Binder replacements at the surface of a cold-shock domain

Target, a CSD domain-containing protein from Apilactobacillus: MINGKIDNFNAEHDFGFLKDDDKNKVFFHASAVINKRSKDIAIGQKATYQVAEGKKGLQAVKITILE

Starting design, a helical minibinder of 82 residues: SEEEAFEGLAFHLVELTRGKSAREIYRILRDAARDLRLSKREFRRVLEAFKRVSRSPEFRLSPRRRRKVERAFRRVIERLPQ

Co-folded model of the target and the binder:
Amino acid sequence: MINGKIDNFNAEHDFGFLKDDDKNKVFFHASAVINKRSKDIAIGQKATYQVAEGKKGLQAVKITILE
Amino acid sequence: SEEEAFEGLAFHLVELTRGKSAREIYRILRDAARDLRLSKREFRRVLEAFKRVSRSPEFRLSPRRRRKVERAFRRVIERLPQ
């Protein structure tokens, strides 16, 4: 489980980057966020997540936004 | 890595631009670069990832469509402040 923050977010198309404590970026789509709707996602929110490699490359999965 | 993050974005942009007009493609790319705060250098890397992804079997775009999206990428890059 990785600790990071919402680094940037495109609200119209529901994607962005997470950045961990070592400043590593990973792409995410809002559908991978399990505890918030996309309208409630904001830059700077702390999150925990896993990174998975799939058909669309490396992405964050099982994202939990911490308040 | 940063390159893997840009590849993830490129995969998504292939799907998002599929079937879109030139105007819509430009807007999608412009808004992505702005909202994600990507520099010229970074967005060029996203373009290179797009070129690879759009030629892969599962995400392939026609040559004509691919060139249309690439032109929009270059226009966005030209207008980015840095």

The site centres on the target's strands, which display the aromatic rings of Phe15, Phe17 and Phe27. Around them lie the target's polar Asn8 and Asn10, charged Glu12 and Lys25, and a loop carrying Lys55, Lys56 and Gly57. The binder covers this surface mainly with its first two helices.

All structures and effects on binding here are computed predictions, not measurements. Each mutant is made from and compared with the baseline, the best design so far, and its replacements are carried forward only if it improves on that baseline.

Problem 1. Say we engineer E4W/L36H into the binder. Gain, loss, or no real change in binding?

Solution. A large predicted loss. Binder Leu36, in helix 2, nestles against target Asn8, Phe9, Phe15 and Phe17, while binder Glu4, in helix 1, meets target Leu58. Polar histidine may suit the leucine's niche poorly, but the mutant has no reliable modelled position, and the bulky tryptophan could also contribute.

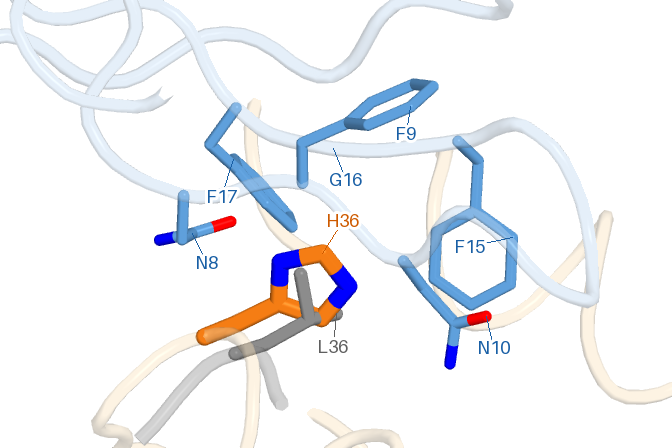
L36H beside target Asn8, Phe9, Phe15 and Phe17, with the old side chain gray, the new one orange and target residues blue. The close-ups each come from a single predicted structure, whose polar contacts are dashed; only those that persist from model to model count as bonds in the text.

Problem 2. What is the binding consequence of L9A/D35N?

Solution. Decline, as predicted. Binder Leu9, in helix 1, touches target Phe15, Phe17 and Phe27, and alanine is probably too short to span them. Binder Asp35 hydrogen-bonds to target Asn10. Asparagine could do likewise, but the mutant's placement is too uncertain to tell.

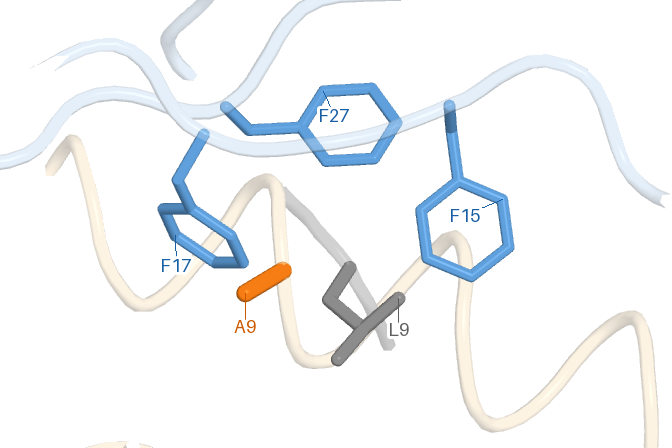
L9A with target Phe15, Phe17 and Phe27.

Problem 3. Does L9V/F11A strengthen binding to the target?

Solution. No, predicted binding gets much weaker, and no convincing complex forms. Valine shortens the binder's reach toward the target's aromatic rings, while alanine removes the binder ring that lies against target Lys56 and Gly57. Helix 1 plausibly loses packing in both places.

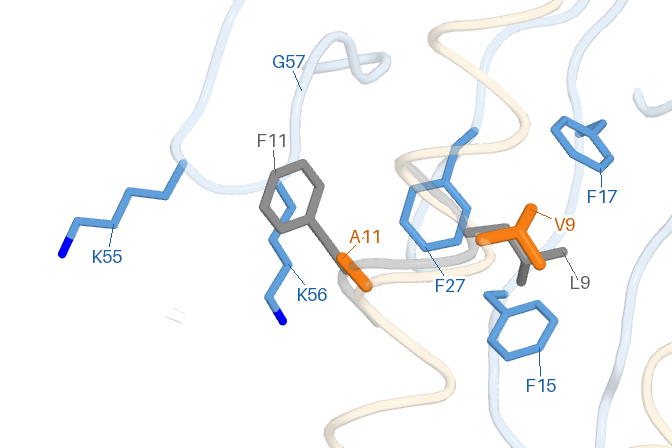
L9V/F11A with target Phe15, Phe17, Phe27 and Lys55 to Gly57.

Problem 4. How does F11R/L36H compare with the baseline?

Solution. It probably falls far short. Arginine brings positive charge toward the target's lysine-bearing loop, and histidine again displaces the binder leucine beside target Phe15 and Phe17. Either could hurt, though the new contacts cannot be read with confidence.

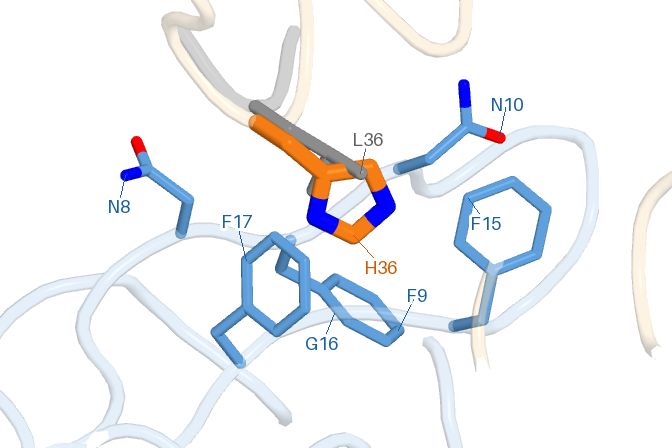
L36H laid onto the baseline's pose, near target Asn8, Phe15 and Phe17.

Problem 5. Say we introduce F11M/R27S. Gain, loss, or no real change?

Solution. A predicted loss, with no dependable arrangement on the target. Methionine keeps binder position 11 hydrophobic but lacks a flat ring to lay on the target's loop. Serine cannot reproduce the salt bridge from binder Arg27, in helix 2, to target Glu12.

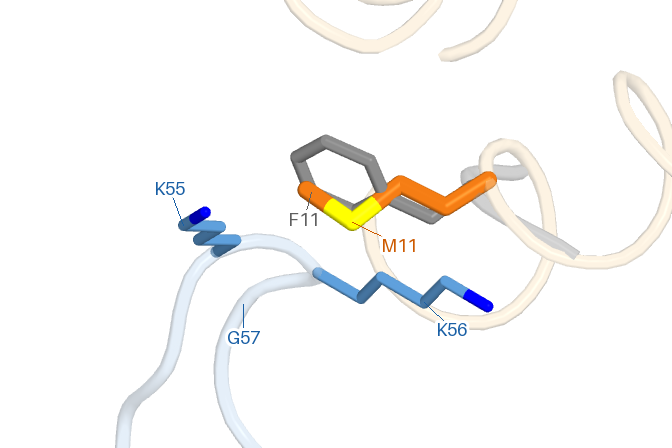
F11M laid onto the baseline's pose, near target Lys55, Lys56 and Gly57.

Problem 6. What verdict describes the effect of G8Y/F59D on binding?

Solution. Decline is the prediction. Binder Gly8 only grazes target Phe27, Lys56 and Leu58, and tyrosine may not fit that gap. Binder Phe59, in a loop, rests on target Lys55 and Lys56. Aspartate offers them an opposite charge but little packing surface, and the mutant finds no clear position.

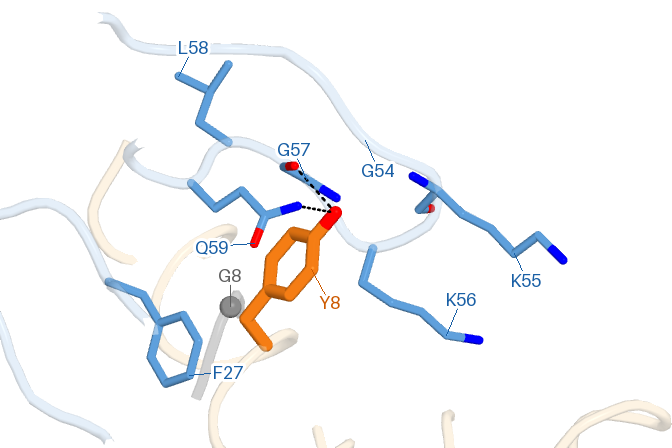
G8Y with target Phe27 and Gly54 to Gln59.

Problem 7. Does R27L/L36I strengthen binding?

Solution. No, binding is predicted to weaken, and the docking becomes uncertain. Leucine at binder position 27 cannot form the salt bridge to target Glu12. Isoleucine keeps binder position 36 hydrophobic, but branches nearer the backbone and may fit target Phe15 and Phe17 less well.

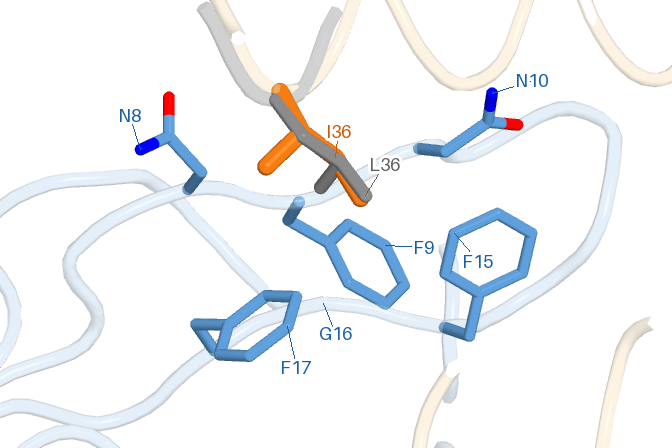
L36I with target Asn8, Phe9, Phe15 and Phe17.

Problem 8. How does H12Y/K40R fare against the baseline?

Solution. It probably underperforms by a wide margin. Binder His12 sits against target Phe15 and Phe27, whereas binder Lys40, in helix 3, has no lasting contact. Crowding by the larger tyrosine is a reasonable suspicion, without a trustworthy structure to confirm it.

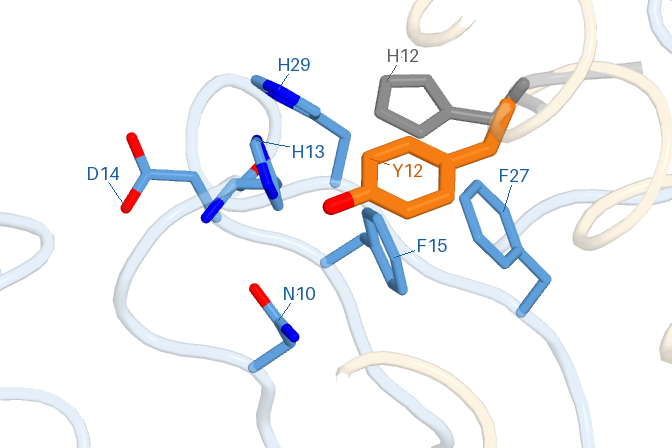
H12Y laid onto the baseline's pose, near target Phe15, Phe27 and His29.

Problem 9. Say we build S1Q/L36R. Gain, loss, or no real change?

Solution. A large computed loss, leaving the binder without a settled position. Its terminal Ser1 merely brushes target Lys25. The likelier cause is arginine at binder position 36, where taking the leucine's place against target Phe15 and Phe17 would partly bury a charge.

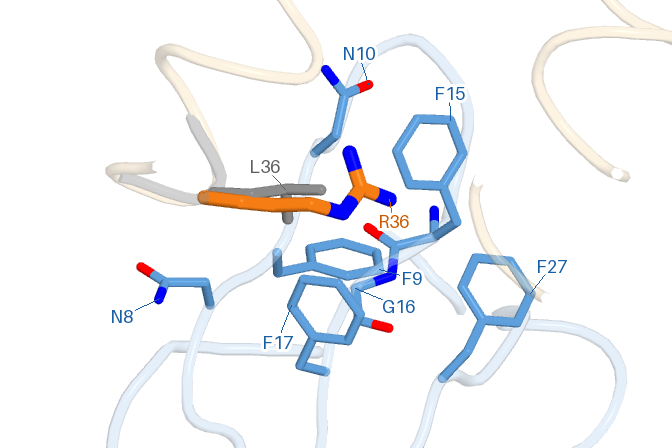
L36R laid onto the baseline's pose, near target Asn8, Phe15, Phe17 and Phe27.

Problem 10. What does L9A/D31Y do to binding?

Solution. Decline, by prediction. Tyrosine removes the binder's negative Asp31 from beside the target's negative Glu12, which might help. Any relief seems outweighed by trimming binder Leu9 away from the aromatic rings, although the complex is unresolved and tyrosine may carry its own cost.

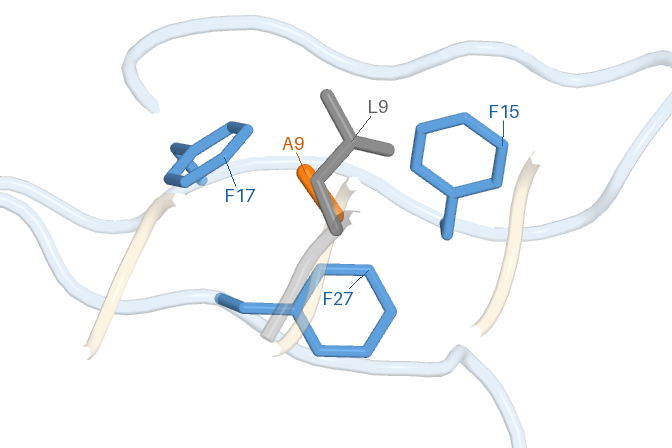
L9A facing target Phe15, Phe17 and Phe27.

Problem 11. Does F11E/L16Q strengthen binding?

Solution. No, modelled binding gets much weaker, with no reliable fit. Binder Phe11 and Leu16 give helix 1 nonpolar contacts with the target's Lys56 loop and His13, respectively. Both become polar, and a negative charge near the target's lysines apparently cannot compensate.

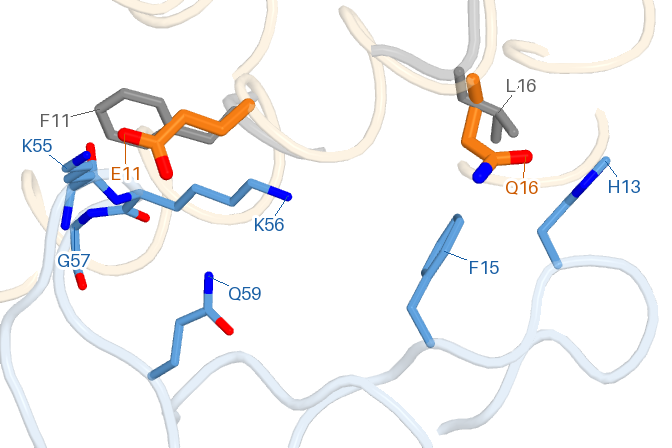
F11E/L16Q laid onto the baseline's pose, near target His13, Lys55, Lys56 and Gly57.

Problem 12. How does H12Q/R65Q compare with the baseline?

Solution. It probably outperforms it, and becomes the new baseline. Binder Gln12 lies against target Phe15 and Phe27 as histidine does, while binder position 65, in helix 4, has no steady contact before or after. Binder Glu7 now reaches target Gly57 and binder Phe11 reaches target Lys55. However, binder Ala5 eases off target Phe17 and Val26, and binder Glu4 nears the like-charged target Glu53. Flexible glutamine may let helix 1 settle toward the loop, but neither replacement is tested alone.

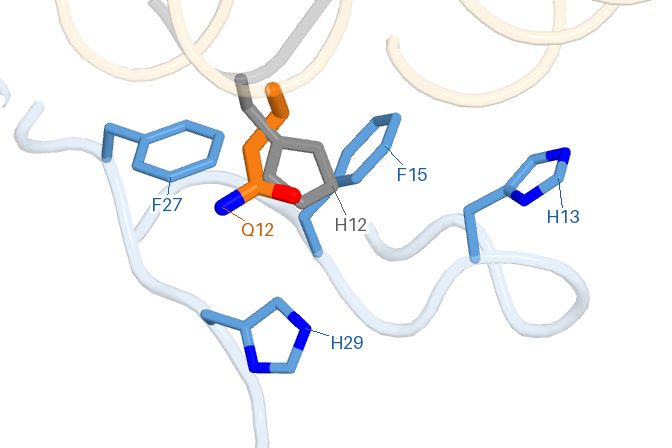
H12Q with target His13, Phe15, Phe27 and His29.

Problem 13. Say we engineer in E7Y/E58H. Gain, loss, or no real change?

Solution. A predicted loss. Binder Glu7 rests on target Gly57, whereas tyrosine only skims the loop. Binder Glu58 forms a salt bridge with target Lys55, whereas histidine makes no persistent contact. Both changes plausibly loosen the hold on this loop.

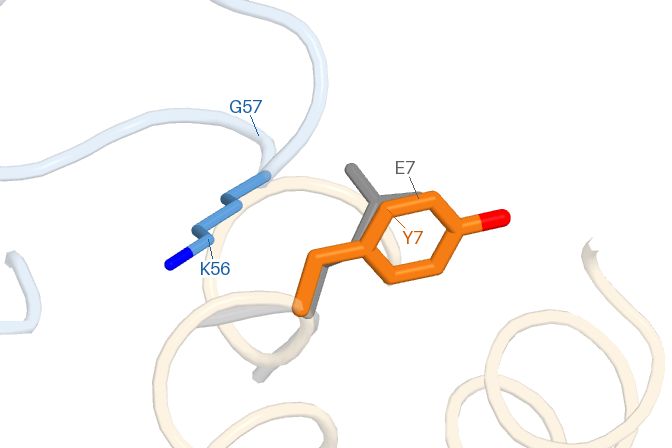
E7Y with target Lys56 and Gly57.

Problem 14. What word sums up the effect of G8V/F11D on binding?

Solution. Decline, predicted to be large. Binder Val8 gains packing against target Phe27, Gly57 and Gln59, and binder Glu2 and Ala5 pick up target Lys25 and Phe17, respectively. Yet binder Asp11 keeps only target Lys56, binder Glu7 leaves target Gly57, and the salt bridge to target Lys55 breaks. The new contacts seem not to repay the lost ring and disturbed loop packing.

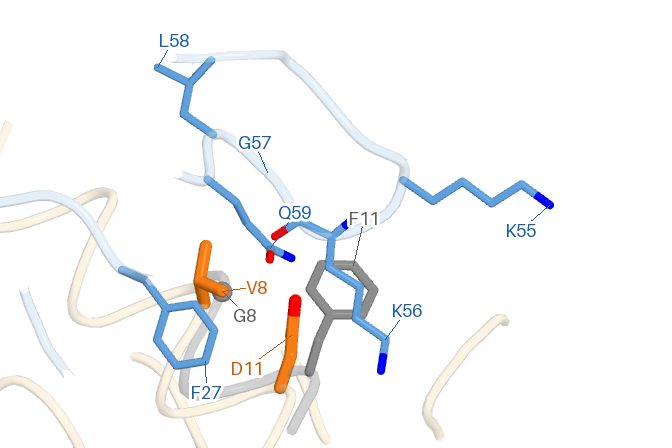
G8V/F11D with target Phe27 and Lys55 to Gln59.

Problem 15. Does A5M/E58R strengthen binding?

Solution. Yes, predicted binding is much stronger, and both replacements join the baseline. Binder Ala5 hardly reaches target Phe17 and Lys25, while the longer methionine lies against both, plausibly extending the hydrophobic interface. Binder Arg58 packs against target Lys55 despite their like charges, replacing a salt bridge, and the bridge from binder Glu42 to target Lys25 also goes. Packing may matter more here than charge pairing, though the credit cannot be divided between the replacements.

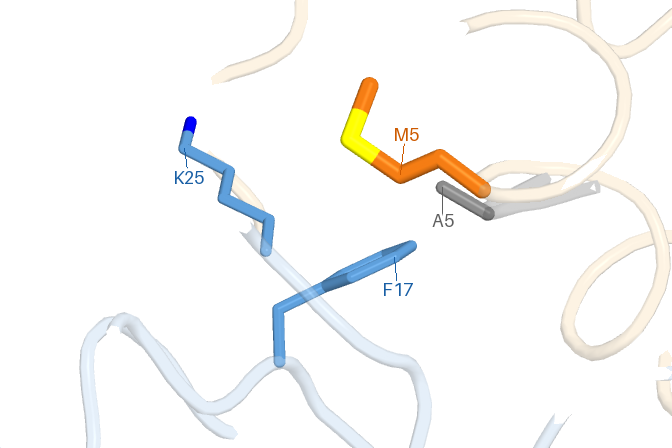
A5M with target Phe17 and Lys25.

Problem 16. How does E7R/R58Q measure up to the baseline?

Solution. It probably does far worse. Binder Arg7 contacts target Lys56 as well as Gly57, and binder Gly8 gains a backbone hydrogen bond to that lysine. But binder Gln58 scarcely meets target Lys55, and binder Leu9 loses target Phe17. Helix 1 may be gaining the loop at the expense of central packing.

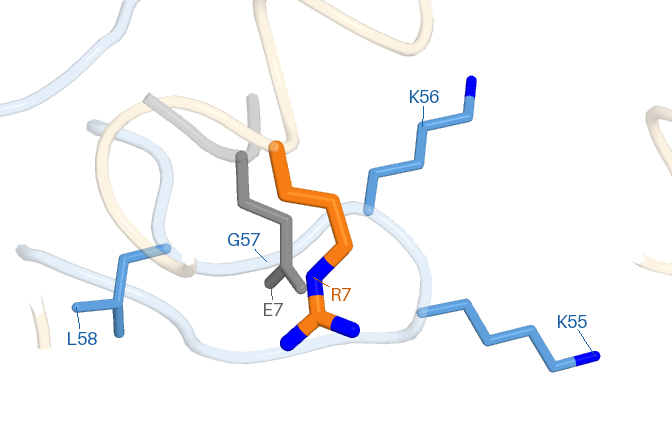
E7R with target Lys55, Lys56, Gly57 and Leu58.

Problem 17. Say we make E4K/L36Y. Gain, loss, or no real change?

Solution. A large predicted loss, with no credible placement. Binder Glu4 now has only a glancing contact with target Leu58, so suspicion falls more on binder position 36. Tyrosine may be too bulky for the leucine's niche, even among aromatic neighbours.

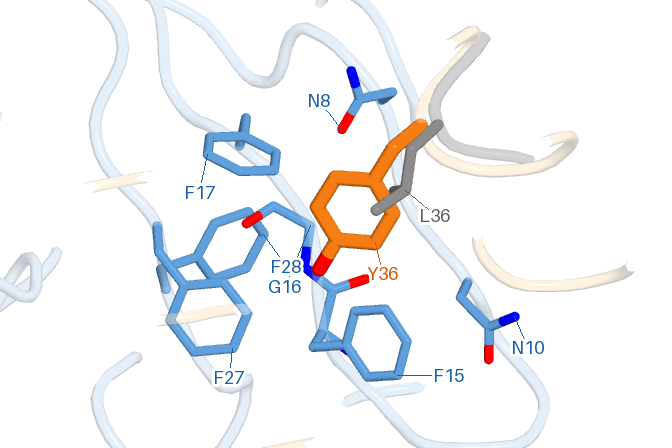
L36Y laid onto the baseline's pose, near target Asn8, Phe15, Phe17 and Phe27.

Problem 18. How does Q12W/R58E affect binding?

Solution. Decline, and a steep one as modelled. Binder Trp12 keeps target Phe27 and hydrogen-bonds to the backbone of target Leu58, but gives up target Phe15, perhaps because its rings cannot fit where glutamine does. The restored binder Glu58 fails to recover its salt bridge, and arginine's packing against target Lys55 is gone.

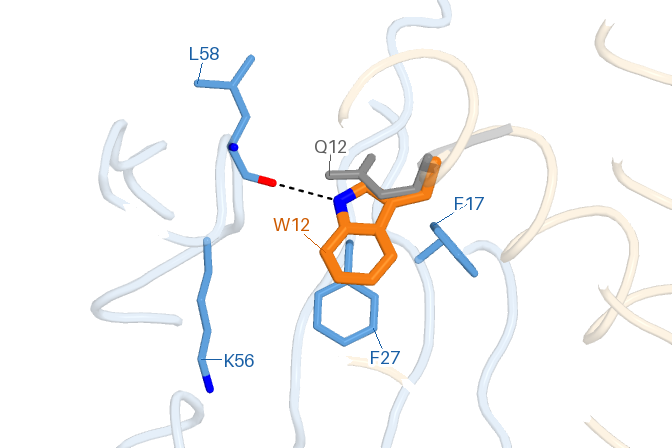
Q12W with the old binder laid onto the new pose, near target Phe17, Phe27, Lys56 and Leu58.

Problem 19. Does M5L/F11E strengthen binding?

Solution. No, binding is expected to be much weaker. Branched leucine may not follow binder Met5 along target Phe17 and Lys25, and glutamate again removes the binder ring from target Lys55 and Lys56. The mutant's structure is too uncertain to show which matters more.

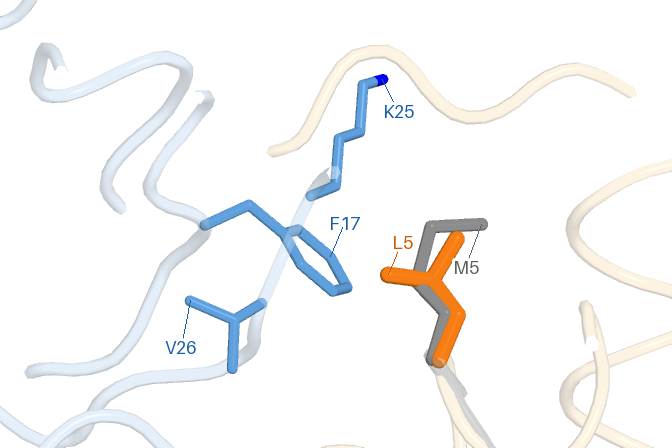
M5L with target Phe17, Lys25 and Val26.

The best design is mutant 15, which carries A5M/H12Q/E58R/R65Q and is predicted to bind far better than the start.

Final sequence: SEEEMFEGLAFQLVELTRGKSAREIYRILRDAARDLRLSKREFRRVLEAFKRVSRSPRFRLSPRQRRKVERAFRRVIERLPQ

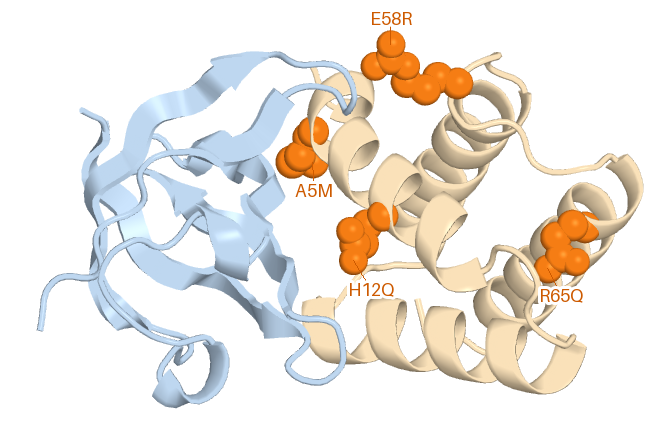
The final complex, with the target pale blue, the binder pale orange and side chains that differ from the start as orange spheres.

The predictions favor a binder that covers target Phe15, Phe17 and Phe27 with closely fitting, mostly nonpolar side chains. On the binder, that means leucines at 9 and 36, supported by Phe6 and Ala32, with a long, flexible methionine at 5 and a moderately sized glutamine at 12. At the target's Lys55 to Gly57 loop, they favor packing from binder Phe11, Phe59, Glu7 and Arg58, a reminder that lysine offers a hydrocarbon stem as well as a charge. Binder Arg27 and Asp35 supply polar links to target Glu12 and Asn10.

Because replacements come in pairs, each positional preference is an inference. The predictions argue against shrinking binder Leu9, exchanging binder Leu36 for polar, bulky or differently branched residues, putting large rings at binder position 12, or enlarging binder Gly8. They also disfavor trading the binder's loop-facing phenylalanines for acidic residues, however complementary those look beside the target's lysines.